# Side-chain swaps in a minibinder against a bacterial VOC domain-containing protein

The target is a bacterial VOC domain-containing protein.

Target sequence: MIIDHIGIIVRDIEKALSLFTEAFGVKQAQIKELPDVGLRIGYLEAENVDIELIEYLSEGESFGRSVMGSIAGLNHISFLEEDFEGTLDRCRSIGAKVKLGFPREGGKGLIAFLEEETTSGILMELLKK

Starting minibinder: MKPSELEIIKSYLEKAAEEHGFSFTLTPKPENGVEVDVEVDKTNPYRENLKGILEFVVKEHAKKKGIDAKLVKVYVN

All structures and binding effects described here are predicted by computation, and none has been measured in an experiment.

## Helix 2 and the loop before it

Design 1 applies p.Phe56His to the starting binder and is predicted to bind more weakly. In helix 2, Phe56 rests against target Asp36, Val37, Phe63 and Arg104. With the smaller, more polar histidine, no reliable complex emerges, so lost hydrophobic contact is only a possible cause. The starting design stays.

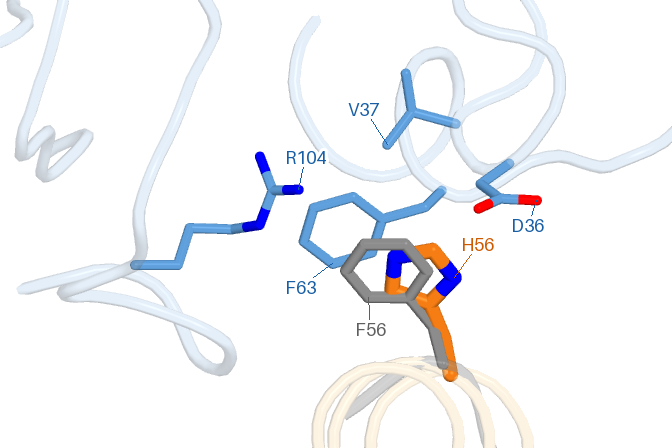
The p.Phe56His swap, with the old side chain gray, the new one orange, and target Asp36, Val37, Phe63 and Arg104 blue. Throughout, dashed lines are the polar contacts of just the one model drawn; the text follows the consensus of the predictions, so the two can differ.

Design 2 combines p.Pro45Ile + p.Phe56His + p.Glu60Tyr, and computed binding goes up. His56 now touches target Phe63 and hydrogen-bonds to the target's Arg104 and Asp36 backbone. Binder position 60 gives up a salt bridge to target Arg104, but its tyrosine lies against that arginine and hydrogen-bonds to the backbone of target Glu105. In the loop, Ile45 grazes target Glu115. Histidine apparently depends on its company, though no single swap can take the credit. All three carry forward in the best design so far.

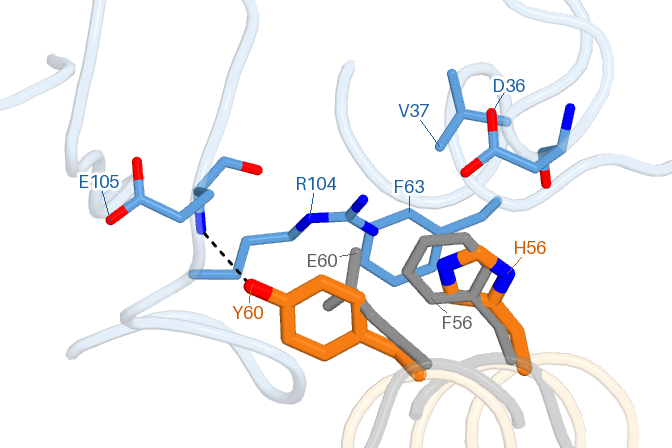
The p.Phe56His + p.Glu60Tyr swaps beside target Asp36, Val37, Phe63, Arg104 and Glu105.

In design 3, p.Tyr46Phe is expected to hurt badly. Loop residue Tyr46 sits against target Leu100 and Glu115, hydrogen-bonding to the backbone of the former and the side chain of the latter. Phenylalanine lacks only the hydroxyl, yet the binder can no longer be placed with confidence, which suggests that this group anchors the loop. Tyr46 stays.

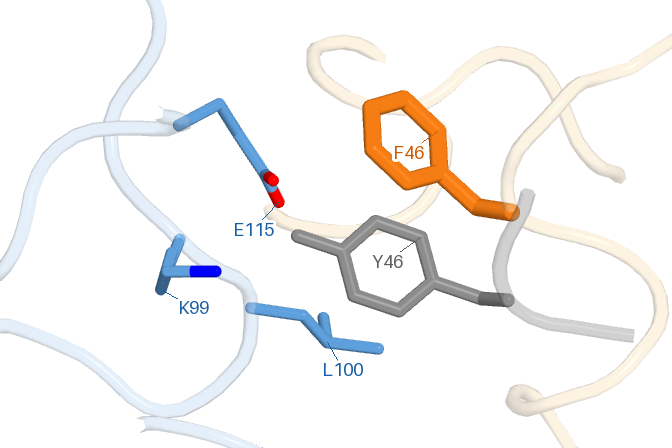
The p.Tyr46Phe swap with target Lys99, Leu100 and Glu115.

## Helix 1 near target Leu100

Design 4, p.Ala16Gly, is predicted to weaken binding. Either residue in helix 1 only brushes target Leu100, but binder Tyr12 loses its hydrogen bond to the backbone of target Gly101. Glycine's flexibility may loosen the helix, and alanine is kept.

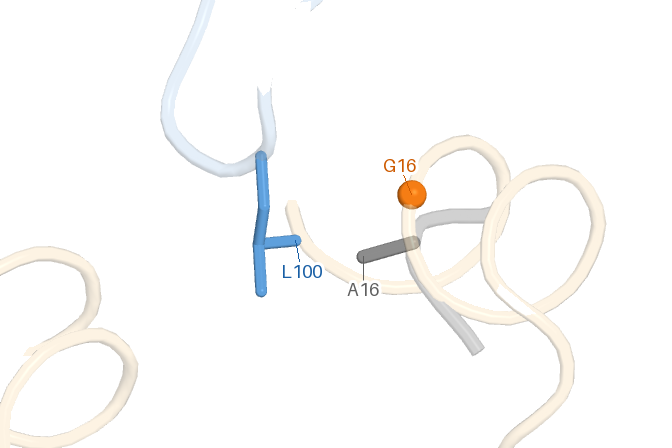
The p.Ala16Gly swap near target Leu100.

With p.Ala16Val + p.Glu19Arg + p.Tyr60Ala in design 5, computed binding drops sharply. No dependable pose remains. Binder Glu19 forms a salt bridge with target Arg92, which an arginine could instead repel. Alanine cannot reproduce Tyr60's contacts with target Arg104 and Glu105, and branched valine suits a helix less well than alanine. Any of these could contribute, and none is adopted.

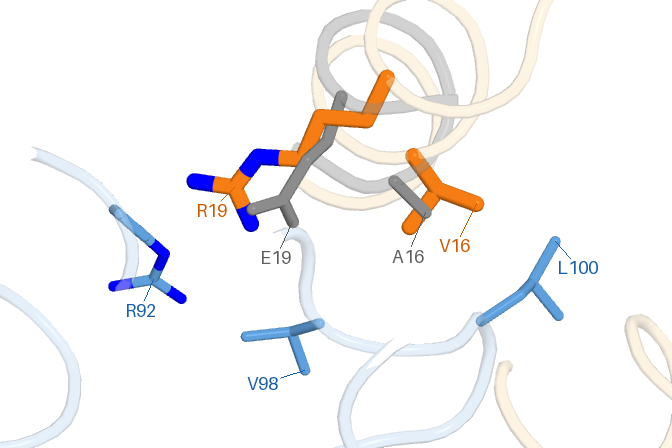
The p.Ala16Val + p.Glu19Arg swaps with target Arg92, Val98 and Leu100.

## Loop positions outside the contact surface

Design 6 introduces p.Ala69Leu, which is computed to be favorable. Neither residue at this loop position keeps steady contact with the target. Elsewhere, binder Val57 settles against target Phe63 and Gly101, while binder Tyr12 loses its bond to the Gly101 backbone, so that bond appears dispensable. The larger leucine may adjust the binder's own packing and thereby seat helix 2 differently. Leu69 is carried forward.

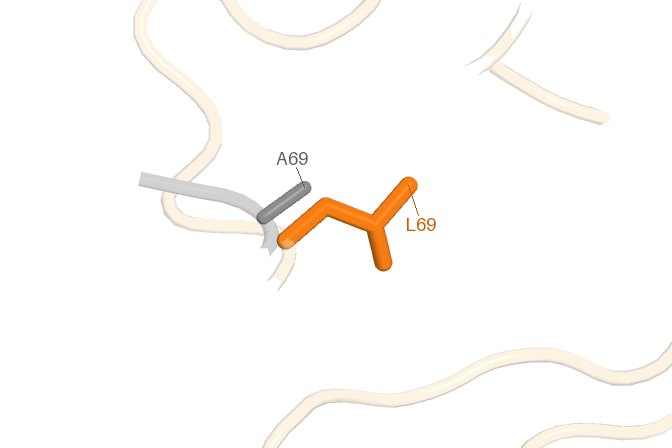
The p.Ala69Leu swap, with no target residue close enough to draw.

Design 7 adds p.Arg47Tyr and is predicted to bind more tightly. This loop position trades a positive charge for an aromatic ring, but neither side chain steadily touches the target, so the contacts do not explain the gain. Tyr47 joins the best design so far.

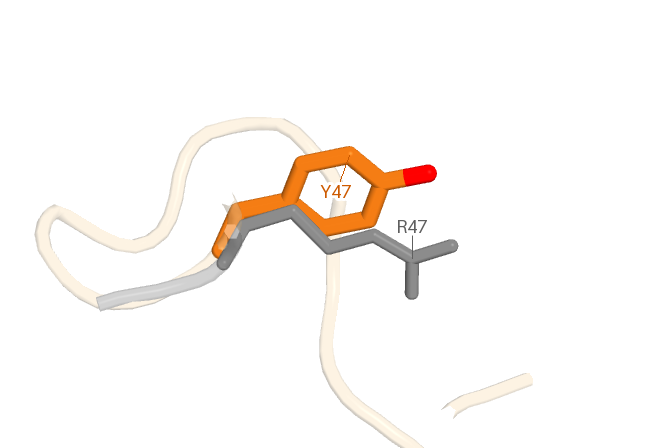
The p.Arg47Tyr swap, with no target residue near enough to show.

## The helices along target residues 97 to 105

In design 8, p.His20Trp is computed to be unfavorable. His20, in helix 1, lies against target Lys99 and Leu100 and hydrogen-bonds to target Glu115. Tryptophan keeps the packing but bonds to the backbone of target Val98 instead. The binder also loses Glu19's backbone bond to target Lys97, Ile45's contact with target Glu117 and His61's bond to the target Gly101 backbone. The bulkier ring may shift the whole binder, and His20 stays.

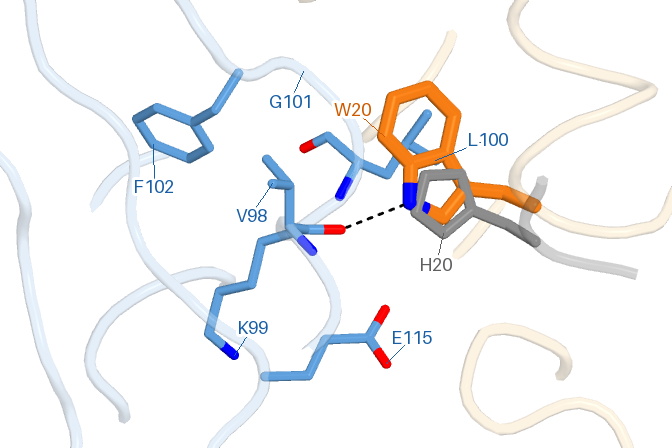
The p.His20Trp swap among target Val98, Lys99, Leu100, Gly101, Phe102 and Glu115.

Computed binding goes down with p.Lys64His in design 9. Lys64, in helix 2, just reaches target Glu105, whereas histidine makes no lasting contact. The long, positive lysine may supply a loose attraction to that acid, and it is retained.

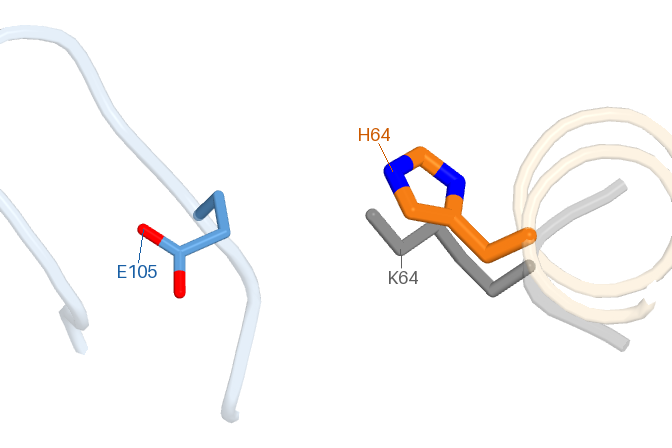
The p.Lys64His swap near target Glu105.

Design 10, p.His56Phe + p.Tyr60Glu + p.Lys65Asn, is predicted to bind more weakly than the best design so far. Phe56 and Glu60 recover their starting contacts, including the salt bridge to target Arg104, but the hydrogen bonds of His56 and Tyr60 disappear. So does binder His61's bond to target Gly101. Binder position 65 has no steady target contact either way. The restored charge pair seems insufficient to offset these losses, and the set is dropped.

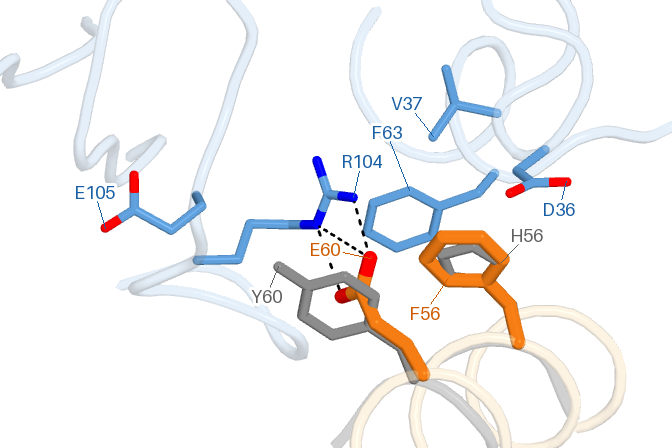
The p.His56Phe + p.Tyr60Glu swaps with target Asp36, Val37, Phe63, Arg104 and Glu105.

Design 11 makes p.His56Phe alone, and computed binding falls steeply. Phenylalanine covers target Asp36, Val37, Phe63 and Arg104 but cannot make histidine's hydrogen bonds to the Asp36 backbone and Arg104. This isolates the value of His56 in the current binder, where it stays. Together with designs 1, 2 and 10, it suggests that binder positions 56 and 60 are coupled, with histidine suiting Tyr60 and phenylalanine suiting Glu60, although other positions also differ among these designs.

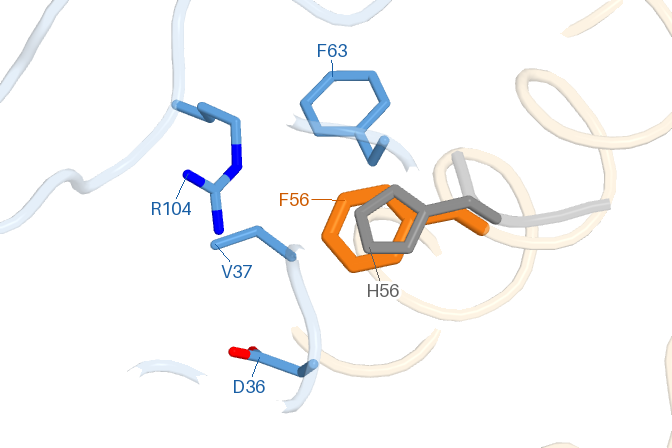
The p.His56Phe swap against target Asp36, Val37, Phe63 and Arg104.

In design 12, p.Phe22Leu + p.Asn49Lys + p.His61Tyr is expected to hurt greatly. Tyr61 loses histidine's hydrogen bond to the backbone of target Gly101. In the binder's loops, position 22 still only skims target Leu100, and position 49 still has no steady partner. Binder Glu19 gains a salt bridge to target Arg92 and His20 a bond to the target Val98 backbone, but His20 leaves target Lys99 and Ile45 leaves target Glu115 and Glu117. Losing His61 is a plausible cause, though not isolated, and no swap is kept.

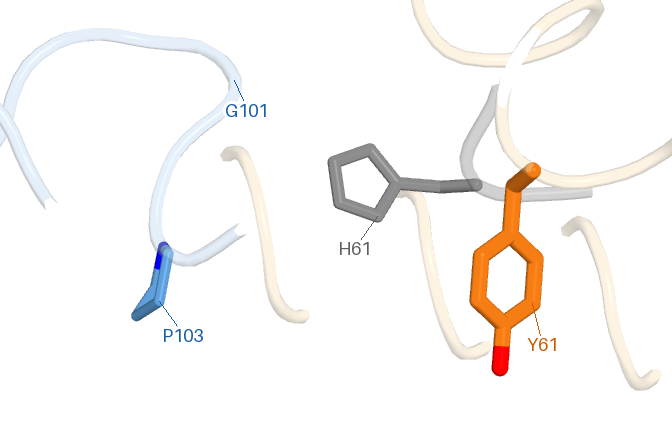
The p.His61Tyr swap beside target Gly101 and Pro103.

Design 13 carries p.Val57Glu and is predicted to bind far more weakly. Val57, in helix 2, nestles against target Phe63 and Gly101, and the glutamate variant yields no trustworthy pose. Burying a charge in this largely nonpolar spot is probably costly, and valine remains.

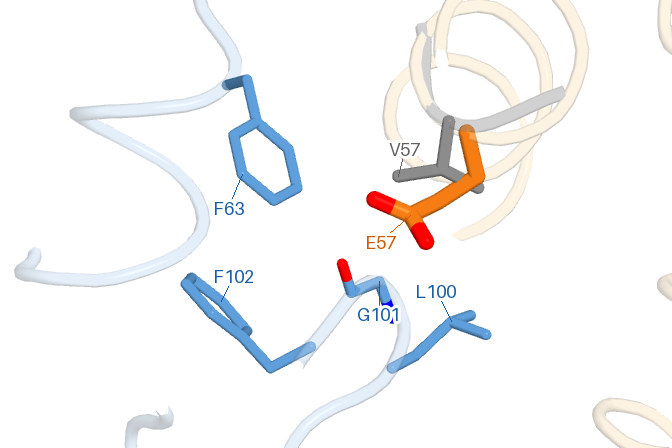
The p.Val57Glu variant laid onto the earlier design's pose, with target Phe63, Leu100, Gly101 and Phe102.

## The patches around target Glu115 and Asp36

Design 14, p.Ile45Lys, is computed to be unfavorable. Like isoleucine, lysine lies against target Glu115 and Glu117, and it adds salt bridges to them. However, it also brings positive charge close to target Lys99, and binder Glu19 and His61 lose their bonds to target Lys97 and Gly101, respectively. Repulsion and these losses may outweigh the new charge pairs, and Ile45 stays.

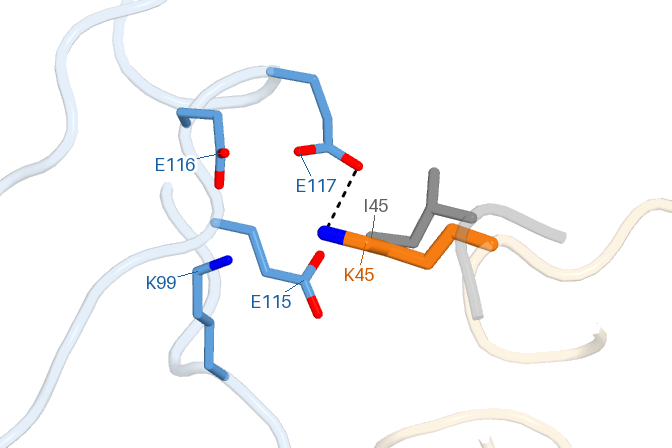
The p.Ile45Lys swap among target Lys99, Glu115, Glu116 and Glu117.

For design 15, p.His20Tyr + p.Ile45Ser + p.His56Phe is predicted to weaken binding greatly. Tyr20 exchanges the bond to target Glu115 for one to the target Val98 backbone, small Ser45 falls out of contact, and Phe56 again lacks histidine's hydrogen bonds. Binder Asn49 and Ile53 gain contact with target Ser66 and Phe63, respectively, but binder Leu54 leaves target Leu100, and the binder's Glu19 and His61 bonds go. Design 11 suggests that Phe56 alone could account for a large loss. The set is discarded.

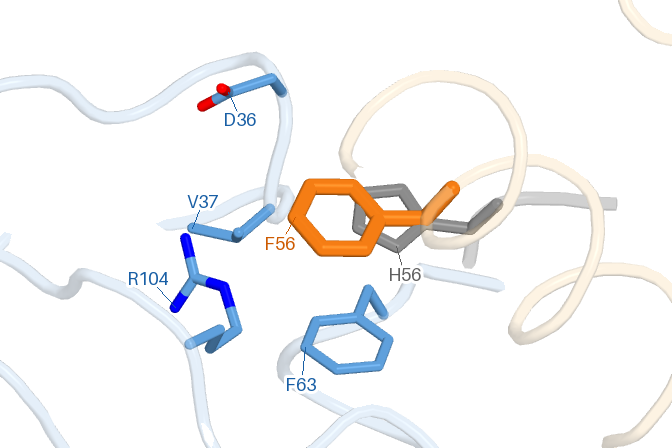
The p.His56Phe swap with target Asp36, Val37, Phe63 and Arg104.

Computed binding goes far down with p.His56Met in design 16. Methionine touches target Ser62 and Phe63 but abandons the hydrogen bonds to target Asp36 and Arg104. Binder Glu19 trades its bond to target Lys97 for a salt bridge to target Arg92, while His20 loses its bond to target Glu115 and Ile45 its contact with target Glu117. Nonpolar contact alone again seems inadequate in this background, and His56 is kept.

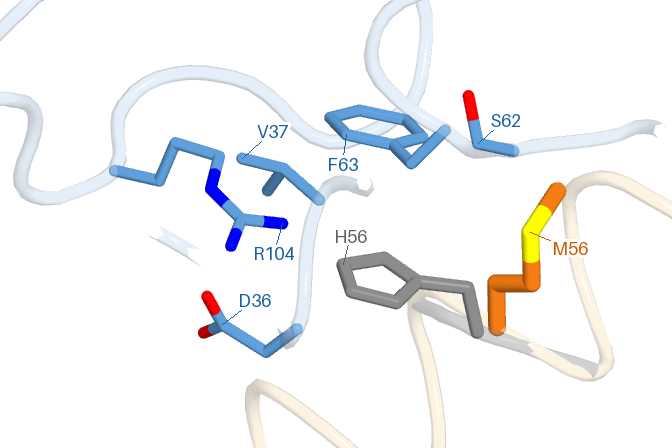
The p.His56Met swap with target Asp36, Val37, Ser62, Phe63 and Arg104.

In design 17, p.His20Asn is expected to hurt. Asparagine still touches target Leu100 and hydrogen-bonds to target Lys97, but loses target Lys99 and Glu115. Binder Glu19's backbone bond also goes, as does the packing of Ile45 against target Glu117 and of Tyr46 against target Glu115. Since larger and smaller replacements alike miss the Glu115 bond, histidine probably has the reach this site needs, and it stays.

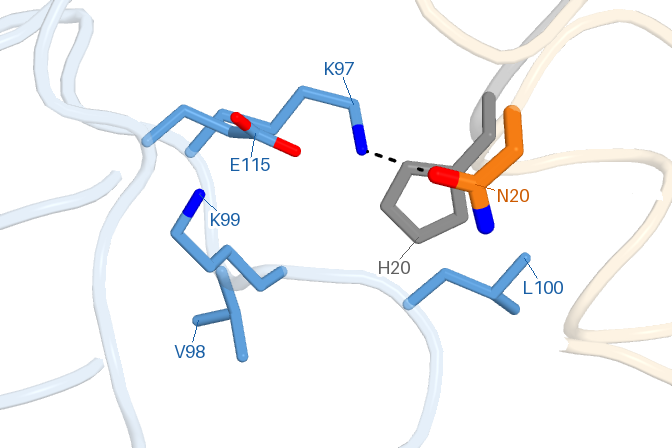
The p.His20Asn swap with target Lys97, Val98, Lys99, Leu100 and Glu115.

## The whole interface

The best overall is design 7, which carries p.Pro45Ile + p.Arg47Tyr + p.Phe56His + p.Glu60Tyr + p.Ala69Leu. It is predicted to bind much more tightly than the start, with a confidently modelled interface.

Final sequence: MKPSELEIIKSYLEKAAEEHGFSFTLTPKPENGVEVDVEVDKTNIYYENLKGILEHVVKYHAKKKGIDLKLVKVYVN

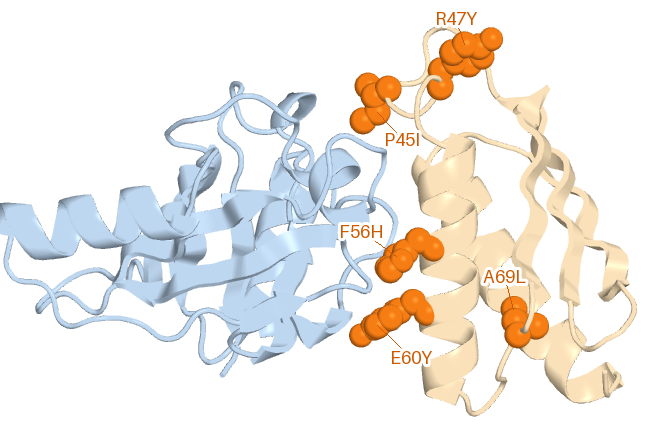
The final complex, with the target pale blue, the binder pale orange and the side chains that differ from the start as orange spheres.

The predictions favor a nonpolar center on helix 2, with binder Ile53 and Leu54 on target Leu100 and Val57 against target Phe63 and Gly101. Around it they favor rings that also form hydrogen bonds: His20 and Tyr46 at target Leu100 and Glu115, His56 together with Tyr60 around target Arg104, and probably His61 at the target Gly101 backbone. They prefer isoleucine to lysine at binder position 45, alanine to glycine at 16 and lysine to histidine at 64, while Tyr47 and Leu69 appear to help indirectly.

They disfavor a negative charge at binder position 57, removal of the Tyr46 hydroxyl, a larger or smaller residue at 20, and a nonpolar residue at 56 alongside Tyr60. An added salt bridge is not expected to pay when the surrounding hydrogen bonds are lost with it.